The starting design is a 92-residue minibinder against a bacterial SAM-dependent methyltransferase.

Target: MKLKEIVPWGRSFCEYRDMFLLTDDDLQRRILGCGDGPAAFNAELTETGGSVVSVDPVYRFSADEIHSGVDDARSQIVSEVTKNVENYIWDSIRDVDHLVETRMAAMELFFNDFEQGKSSGRYVEASLPELPFENNVFDLALCSHFLFLYSDHVSLEQHILSMKELCRVAREVRVYPLVTLDGKRSPHIEPVVSDLRSDGFDVSFENVRYRFQKGAEEMIVVA

Starting binder: SEIDRLAERIREIMDVVKVEKDDEGDTAIFLRNRSGTDKLAVVVSDGEIPLYEYYPGSEDWDTDEGLSNSLVLSLGKNLTVDELLDKLRRLQ

Modelled complex:
């Protein structure tokens, strides 16, 4: 039986800054992290006094249970990256071992914060395309490595519903990357953009600073 | 059988929608929690008992082909039966 699994590995705060071109002004806004998993973003932004809520269906589980899923995914991630080492840019992350070390260090920040953060409402169990928030509660929503990445398994209709839901709860939405798992531009981008523009949204594309997966150089910005 | 006993223990916790054996001899137990709309699958395969949760919006999900075509989150791949049942109780 062959499956397409979401990889439950989280990225660091610094990676989020580069993926979404987050300025100091952006970090003062009310931020939604959509599909953050065990990313360090919420924990680190909160430590500096920022306002952030993260949503992910995985937040229904304990920190220990999420940690177990991260550990289970390690050998698969190492194997996949090692087999495809030429598909990545090895600069700030020097090699596969450094990738593992860097990501595990970031996720440790998440694990140390999660239970207290959950009890204070910063981590909420929810998933696209239905979020448990009122209209325009957030100034900025960030969707990392979910929409467009899984275009082979998430339908166009689900992409449209999800983008509209993000736009409902946040005044500005950023989504990165815009390539599929195969590194090709998602075929859902043009129809989603057309639908959003027909509803009156401004849609633009930005080249981001983040360079790890070759070809994953853009985010979409909706306002 | 051992799979039948597992399915009976799971039925005490959740709705077992279907039990299906694939061409490779693996058995999938398709589940729905009783308190909500979550869709899950337990796959019994060569000494492993992985548990998967479907991403919302999955349709035609409760078949071998449906599971292969769906986006899933692994909730554990090296679970004992007791660990599996404990996770399912938290999800029911």

The binder's fifth strand lies along the target's N-terminal segment, where binder V72 pairs with the backbones of K4 and I6. Binder V43, Y52 and L67 cover target M1 and L3, while binder Y55 and L71 reach toward target F146. Binder L73 and L75 rest on target V58 and F61, and salt bridges run to target E5, R60 and E65.

All structures and binding effects here come from computation, not experiment. Each mutant is built on the best design so far, the incumbent, and compared with it. Swaps always name binder residues.

V72N alters the strand-pairing valine, whose side chain lies against target E5. Predicted affinity decreases relative to the incumbent, and no reliable binding pose emerges. Asparagine is less inclined than valine to form a strand, which may unsettle the pairing.

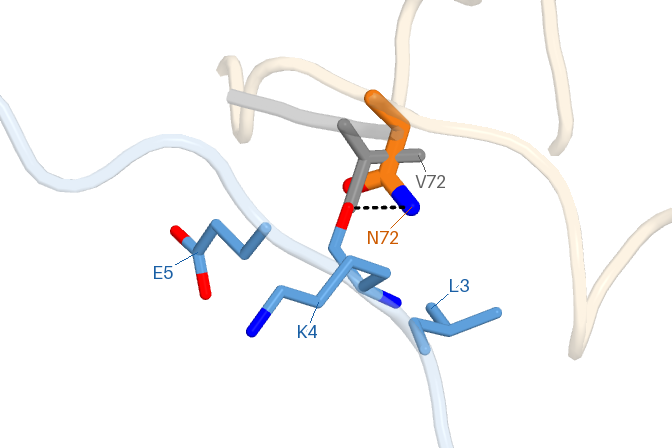
V72N beside target L3, K4 and E5, with the old side chain gray, the new one orange and target residues blue. These views use one predicted model apiece and draw its polar contacts as dashes; the description keeps to bonds found in a majority of the models.

S68E+L73M replaces a serine hydrogen-bonded to the backbone of target K2 and a leucine resting on target V58. Predicted affinity stays about the same, so the incumbent stands. Binder E68 trades the hydrogen bond for contact with target M1, and M73 still meets target V58. Binder Y52 and Y55 lose some contact, so gains and losses may cancel.

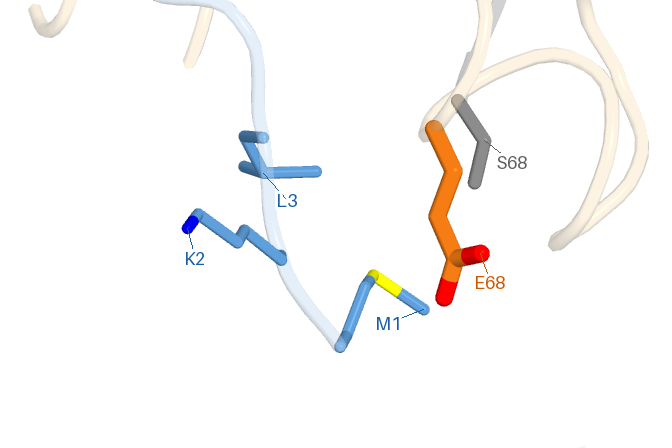
S68E with target M1, K2 and L3.

Y55H+R90A changes a loop tyrosine that touches target S127 and F146 and bonds to the L128 backbone, along with an arginine paired with target E65. Following these swaps, the binder is expected to bind far more weakly. It has no trustworthy pose. The smaller ring, the missing salt bridge or both could be responsible.

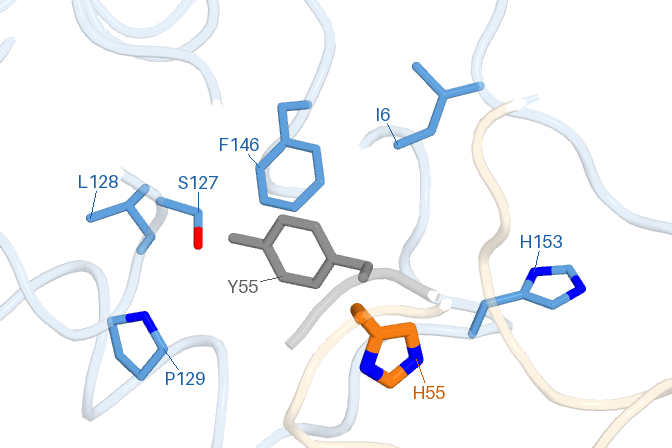
Y55H laid onto the earlier pose, among target I6, S127, L128, P129, F146 and H153.

L67F enlarges a leucine in the second helix that covers target M1 and L3. The swap is roughly neutral for computed affinity and is set aside. The ring keeps M1 but leaves L3, while binder S70 gains a backbone hydrogen bond to target K4. Another large hydrophobic side chain appears tolerable here.

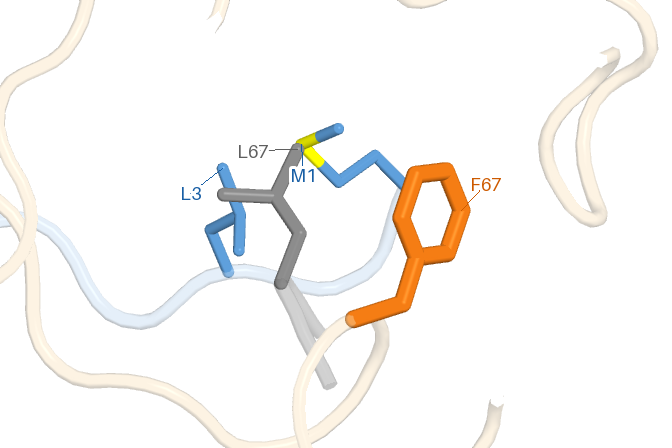
L67F next to target M1 and L3.

S74N+R90S replaces a serine that grazes target E5 and the arginine that pairs with target E65. Modelled affinity about matches the incumbent's, and neither swap is kept. Binder N74 lies against E5 and hydrogen-bonds to it, but the salt bridges from binder K77 to E5 and from position 90 to E65 disappear. The R90 bridge seems dispensable, at least in this combination.

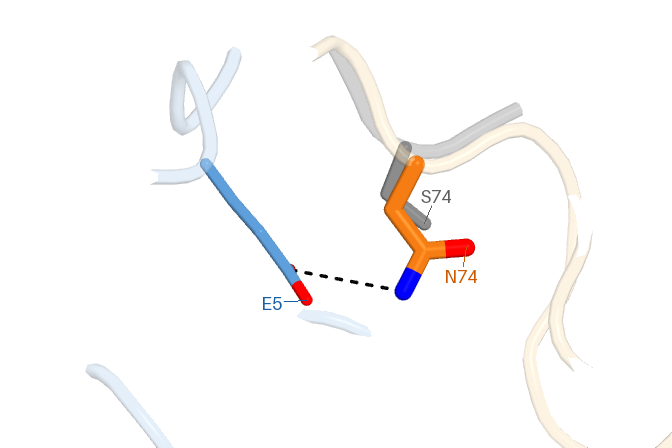
S74N beside target E5.

D64I+S74M changes two polar residues that only brush the target, D64 at M1 and S74 at E5. Predicted affinity goes up, and this mutant becomes the incumbent. Binder I64 now packs against M1 and M74 against E5, although binder K77 and R90 lose their salt bridges. Added nonpolar contact plausibly outweighs those charge pairs, but neither swap can be credited alone.

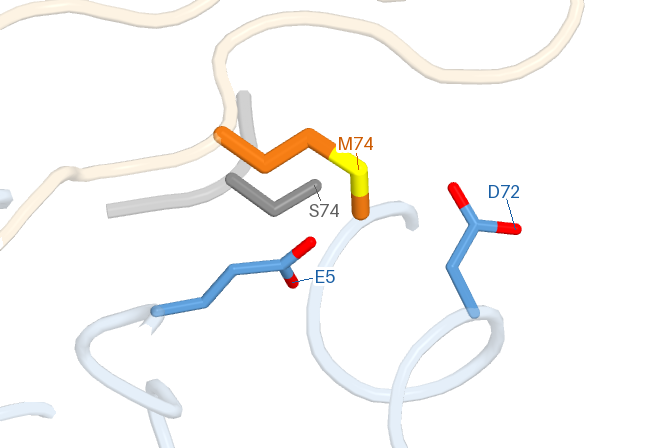
S74M with target E5 and D72.

Y55N removes the ring that now touches target I6, S127 and F146 and bonds to the L128 backbone. The resulting binder is predicted to bind far more weakly, and its placement becomes uncertain. This lone swap shows the tyrosine's value, probably as a broad packing surface, and suggests that Y55H contributed to the earlier drop.

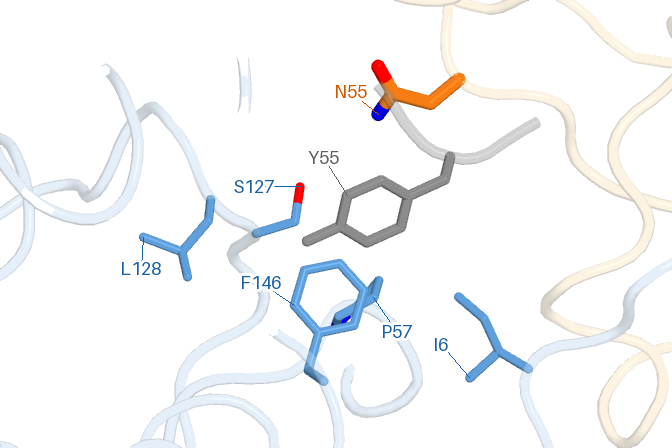
Y55N laid onto the earlier pose, near target I6, P57, S127, L128 and F146.

E24D+D26E shortens one acidic side chain and lengthens another, both at the fringe of target M1. The pair reduces modelled affinity. Binder D24 has no lasting contact, and E26 remains marginal. Elsewhere, binder L71 leaves target F146 and binder P56 gains target P129. The local contacts do not explain the decline.

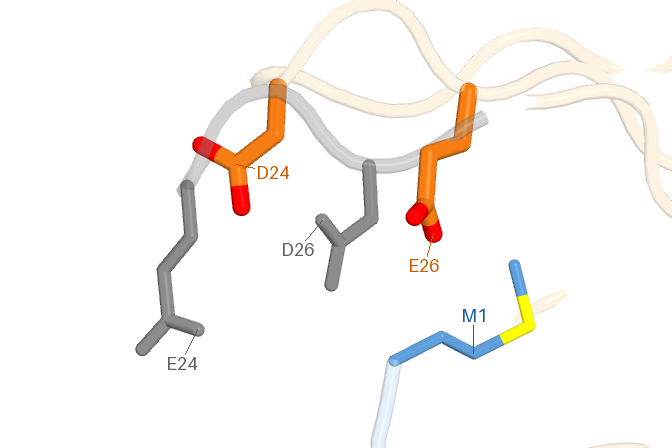
E24D and D26E around target M1.

G57P puts proline in place of a loop glycine that skims target Q158. Computed affinity increases over the incumbent's, and the swap is carried forward. The proline itself still hardly meets Q158, but neighboring binder P56 now packs there. Binder D26 also bonds to the backbone of target M1 and binder L75 reaches target R60, while Y55 loses its bond to target L128. Proline restricts the backbone, so it may hold the loop in a useful shape.

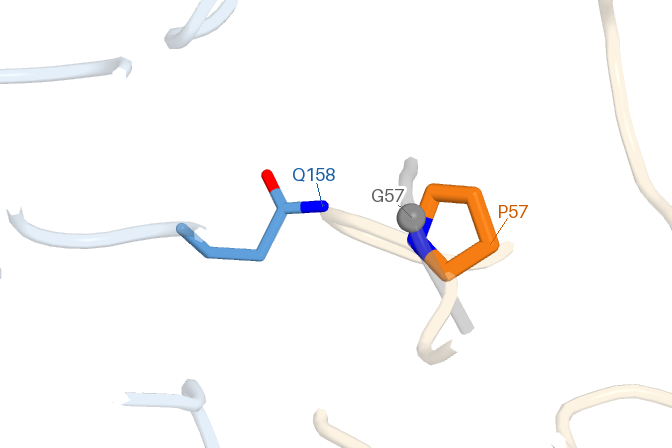
G57P near target Q158.

V72Y introduces a large ring where valine touches target L3 and E5 and pairs with K4 and I6. Predicted affinity goes down sharply. The backbone bonds survive, but the side chain shifts from E5 to K4, binder Y52 also loses E5, and binder L73 loses I6. The extra bulk seems to disturb packing around the paired strand.

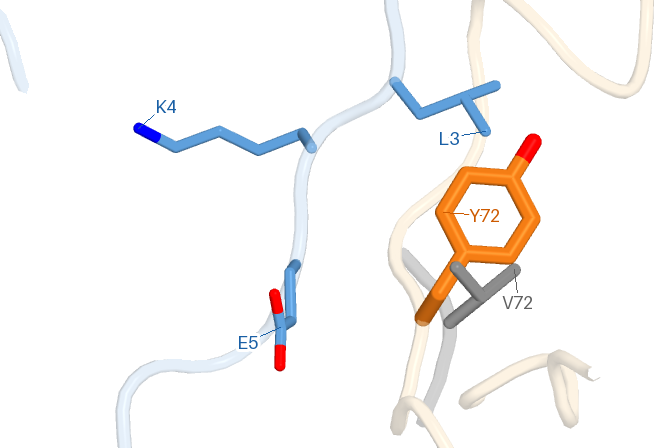
V72Y against target L3, K4 and E5.

Y52I+V72M changes two residues that both rest on target L3 and E5. With these swaps, binding is expected to be much weaker. Binder I52 makes no stable contact, and M72 keeps the backbone pairing while shifting from E5 to K4, as tyrosine did. Either swap may be costly, but backbone bonds alone appear insufficient.

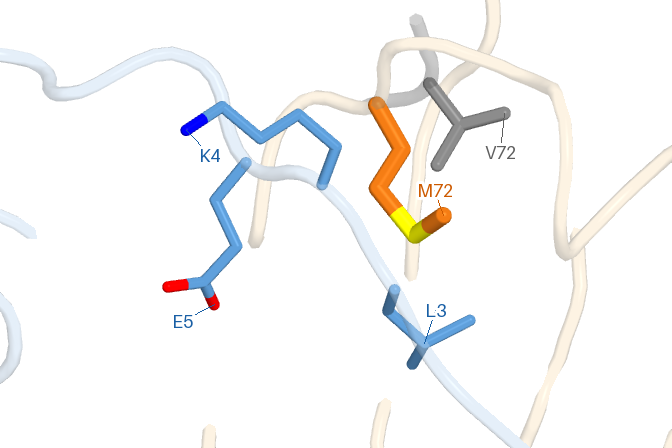
V72M against target L3, K4 and E5.

P57R replaces the binder's loop proline, which is in only slight contact with target Q158. The swap greatly reduces predicted affinity. Arginine finds no steady partner, and binder L73 and L75 lose packing on target I6, F61 and R60, although binder D38 gains a salt bridge to R60. This fits the idea that proline contributes through loop shape.

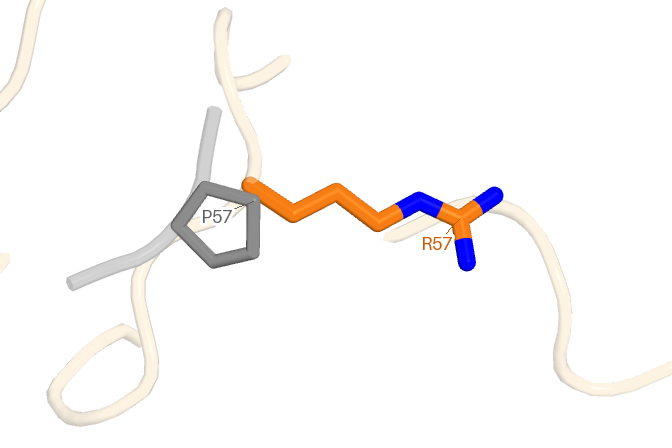
P57R on the binder, with no target residue close enough to draw.

L67G strips away the side chain covering target M1 and L3. Modelled affinity falls far below the incumbent's, with no dependable pose. Since phenylalanine is tolerated here, the likely causes are lost hydrophobic bulk and glycine's tendency to loosen a helix.

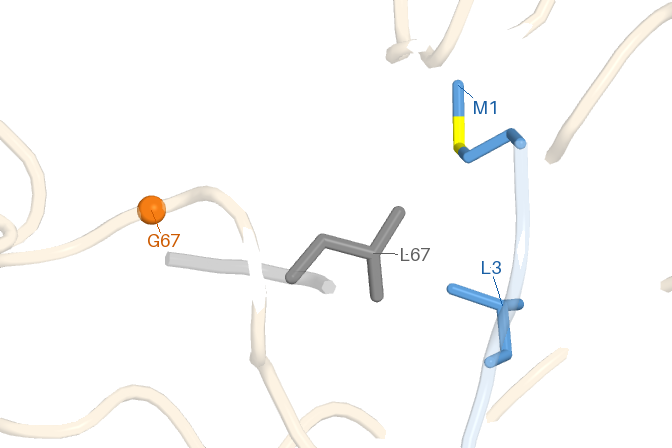
L67G laid onto the earlier pose, beside target M1 and L3.

P56Y changes the loop proline that sits against target V154 and Q158. Predicted affinity drops steeply. Tyrosine retains both contacts and even hydrogen-bonds to Q158, but binder Y55, L71 and L73 lose target S127, F146 and I6, respectively. A larger residue on a freer backbone may pull its neighbors out of place.

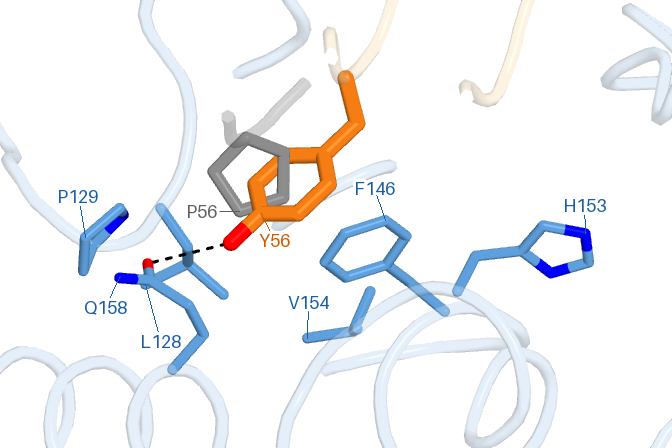
P56Y among target L128, P129, F146, H153, V154 and Q158.

L73I+L75K alters two strand leucines, the first touching target I6, P57 and F61 and the second target R60. Afterward, the binder is predicted to bind far more weakly. Binder I73 keeps only I6, and K75 moves to F61. Isoleucine's different branching may limit its reach, and lysine brings positive charge near R60, though the two effects cannot be separated.

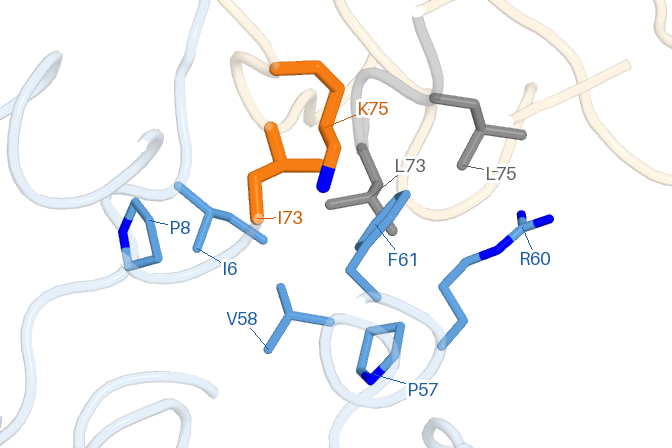
L73I and L75K with target I6, P8, P57, V58, R60 and F61.

P50F+N69F places rings at a proline with no lasting target contact and an asparagine that grazes target D152 and H153. Together they strongly reduce computed affinity, and the pose is unresolved. Losing the proline might disturb the binder's fold, or F69 might crowd a polar edge, but there are no reliable contacts to settle it.

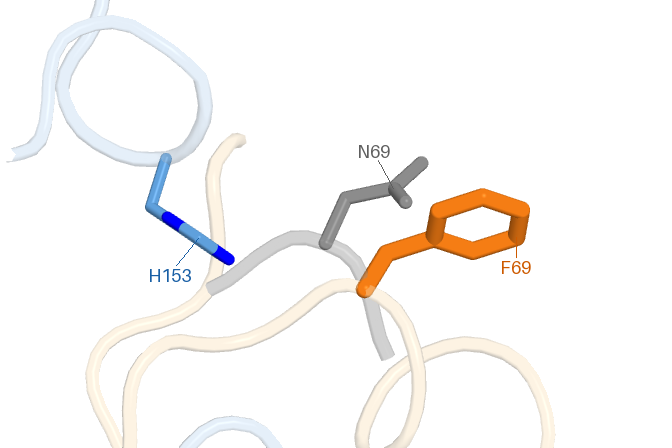
N69F laid onto the earlier pose, beside target H153.

S68E, now on its own, replaces a serine that in this incumbent only brushes target M1, K2, L3 and H153. Predicted affinity increases, making this mutant the incumbent. Glutamate packs against M1 and hydrogen-bonds to the K2 backbone, probably helped by its longer reach. Its earlier neutral showing came with L73M and in a different background, either of which could have masked a benefit.

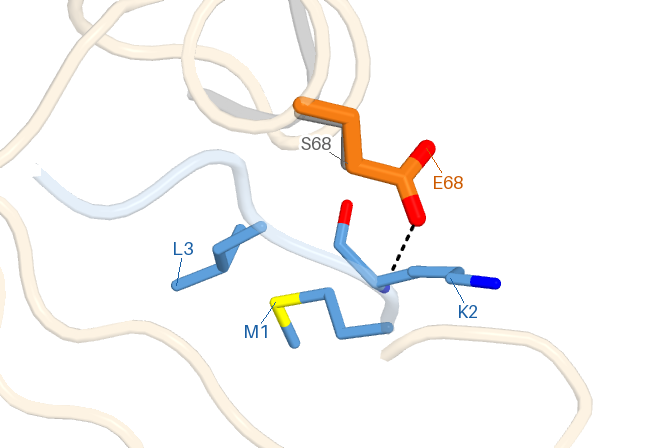
S68E beside target M1, K2 and L3.

P56T replaces the proline now nestled against target P129, V154 and Q158. Expected affinity goes down. Threonine holds only V154, while binder Y55 loses its contacts with target R60 and S127. As with tyrosine at this position, removing proline's compact, rigid ring appears to unseat the loop.

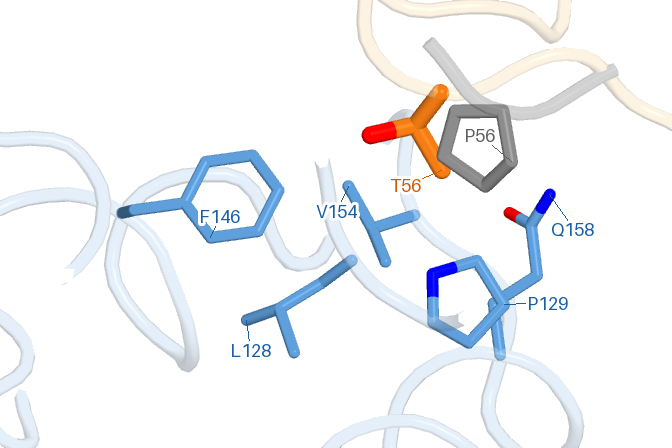
P56T with target L128, P129, F146, V154 and Q158.

The best design overall carries G57P+D64I+S68E+S74M. Its predicted binding is far better than the starting design's, and its interface is modelled with confidence.

Final binder: SEIDRLAERIREIMDVVKVEKDDEGDTAIFLRNRSGTDKLAVVVSDGEIPLYEYYPPSEDWDTIEGLENSLVLMLGKNLTVDELLDKLRRLQ

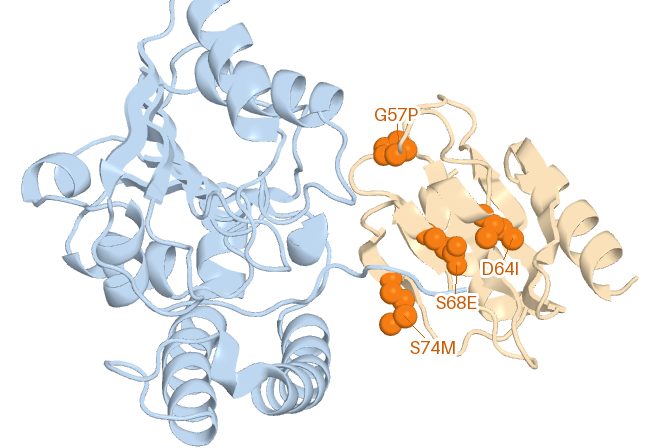
The final complex, with the target pale blue, the binder pale orange and the side chains that differ from the start as orange spheres.

For this target, the predictions favor a binder that pairs a strand with target K4 and I6 and surrounds it with well-fitted side chains. On that binder strand, they prefer compact valine at 72 to a polar or bulky residue. They support leucines at 73 and 75 against the patch around target P57, R60 and F61, although methionine at 73 appears tolerable. At the target's N-terminus, they favor a large hydrophobic residue at binder 67, glutamate at 68 to reach M1 and the K2 backbone, and the combination of binder I64 and M74 against target M1 and E5.

In the binder loop facing target S127, P129, V154 and Q158, the predictions favor tyrosine at 55 followed by prolines at 56 and 57. They argue against shrinking that tyrosine, replacing either proline or putting glycine at 67. They also discourage giving up close packing for an extra salt bridge, since several mutants gain one to target R60 and still have lower predicted affinity.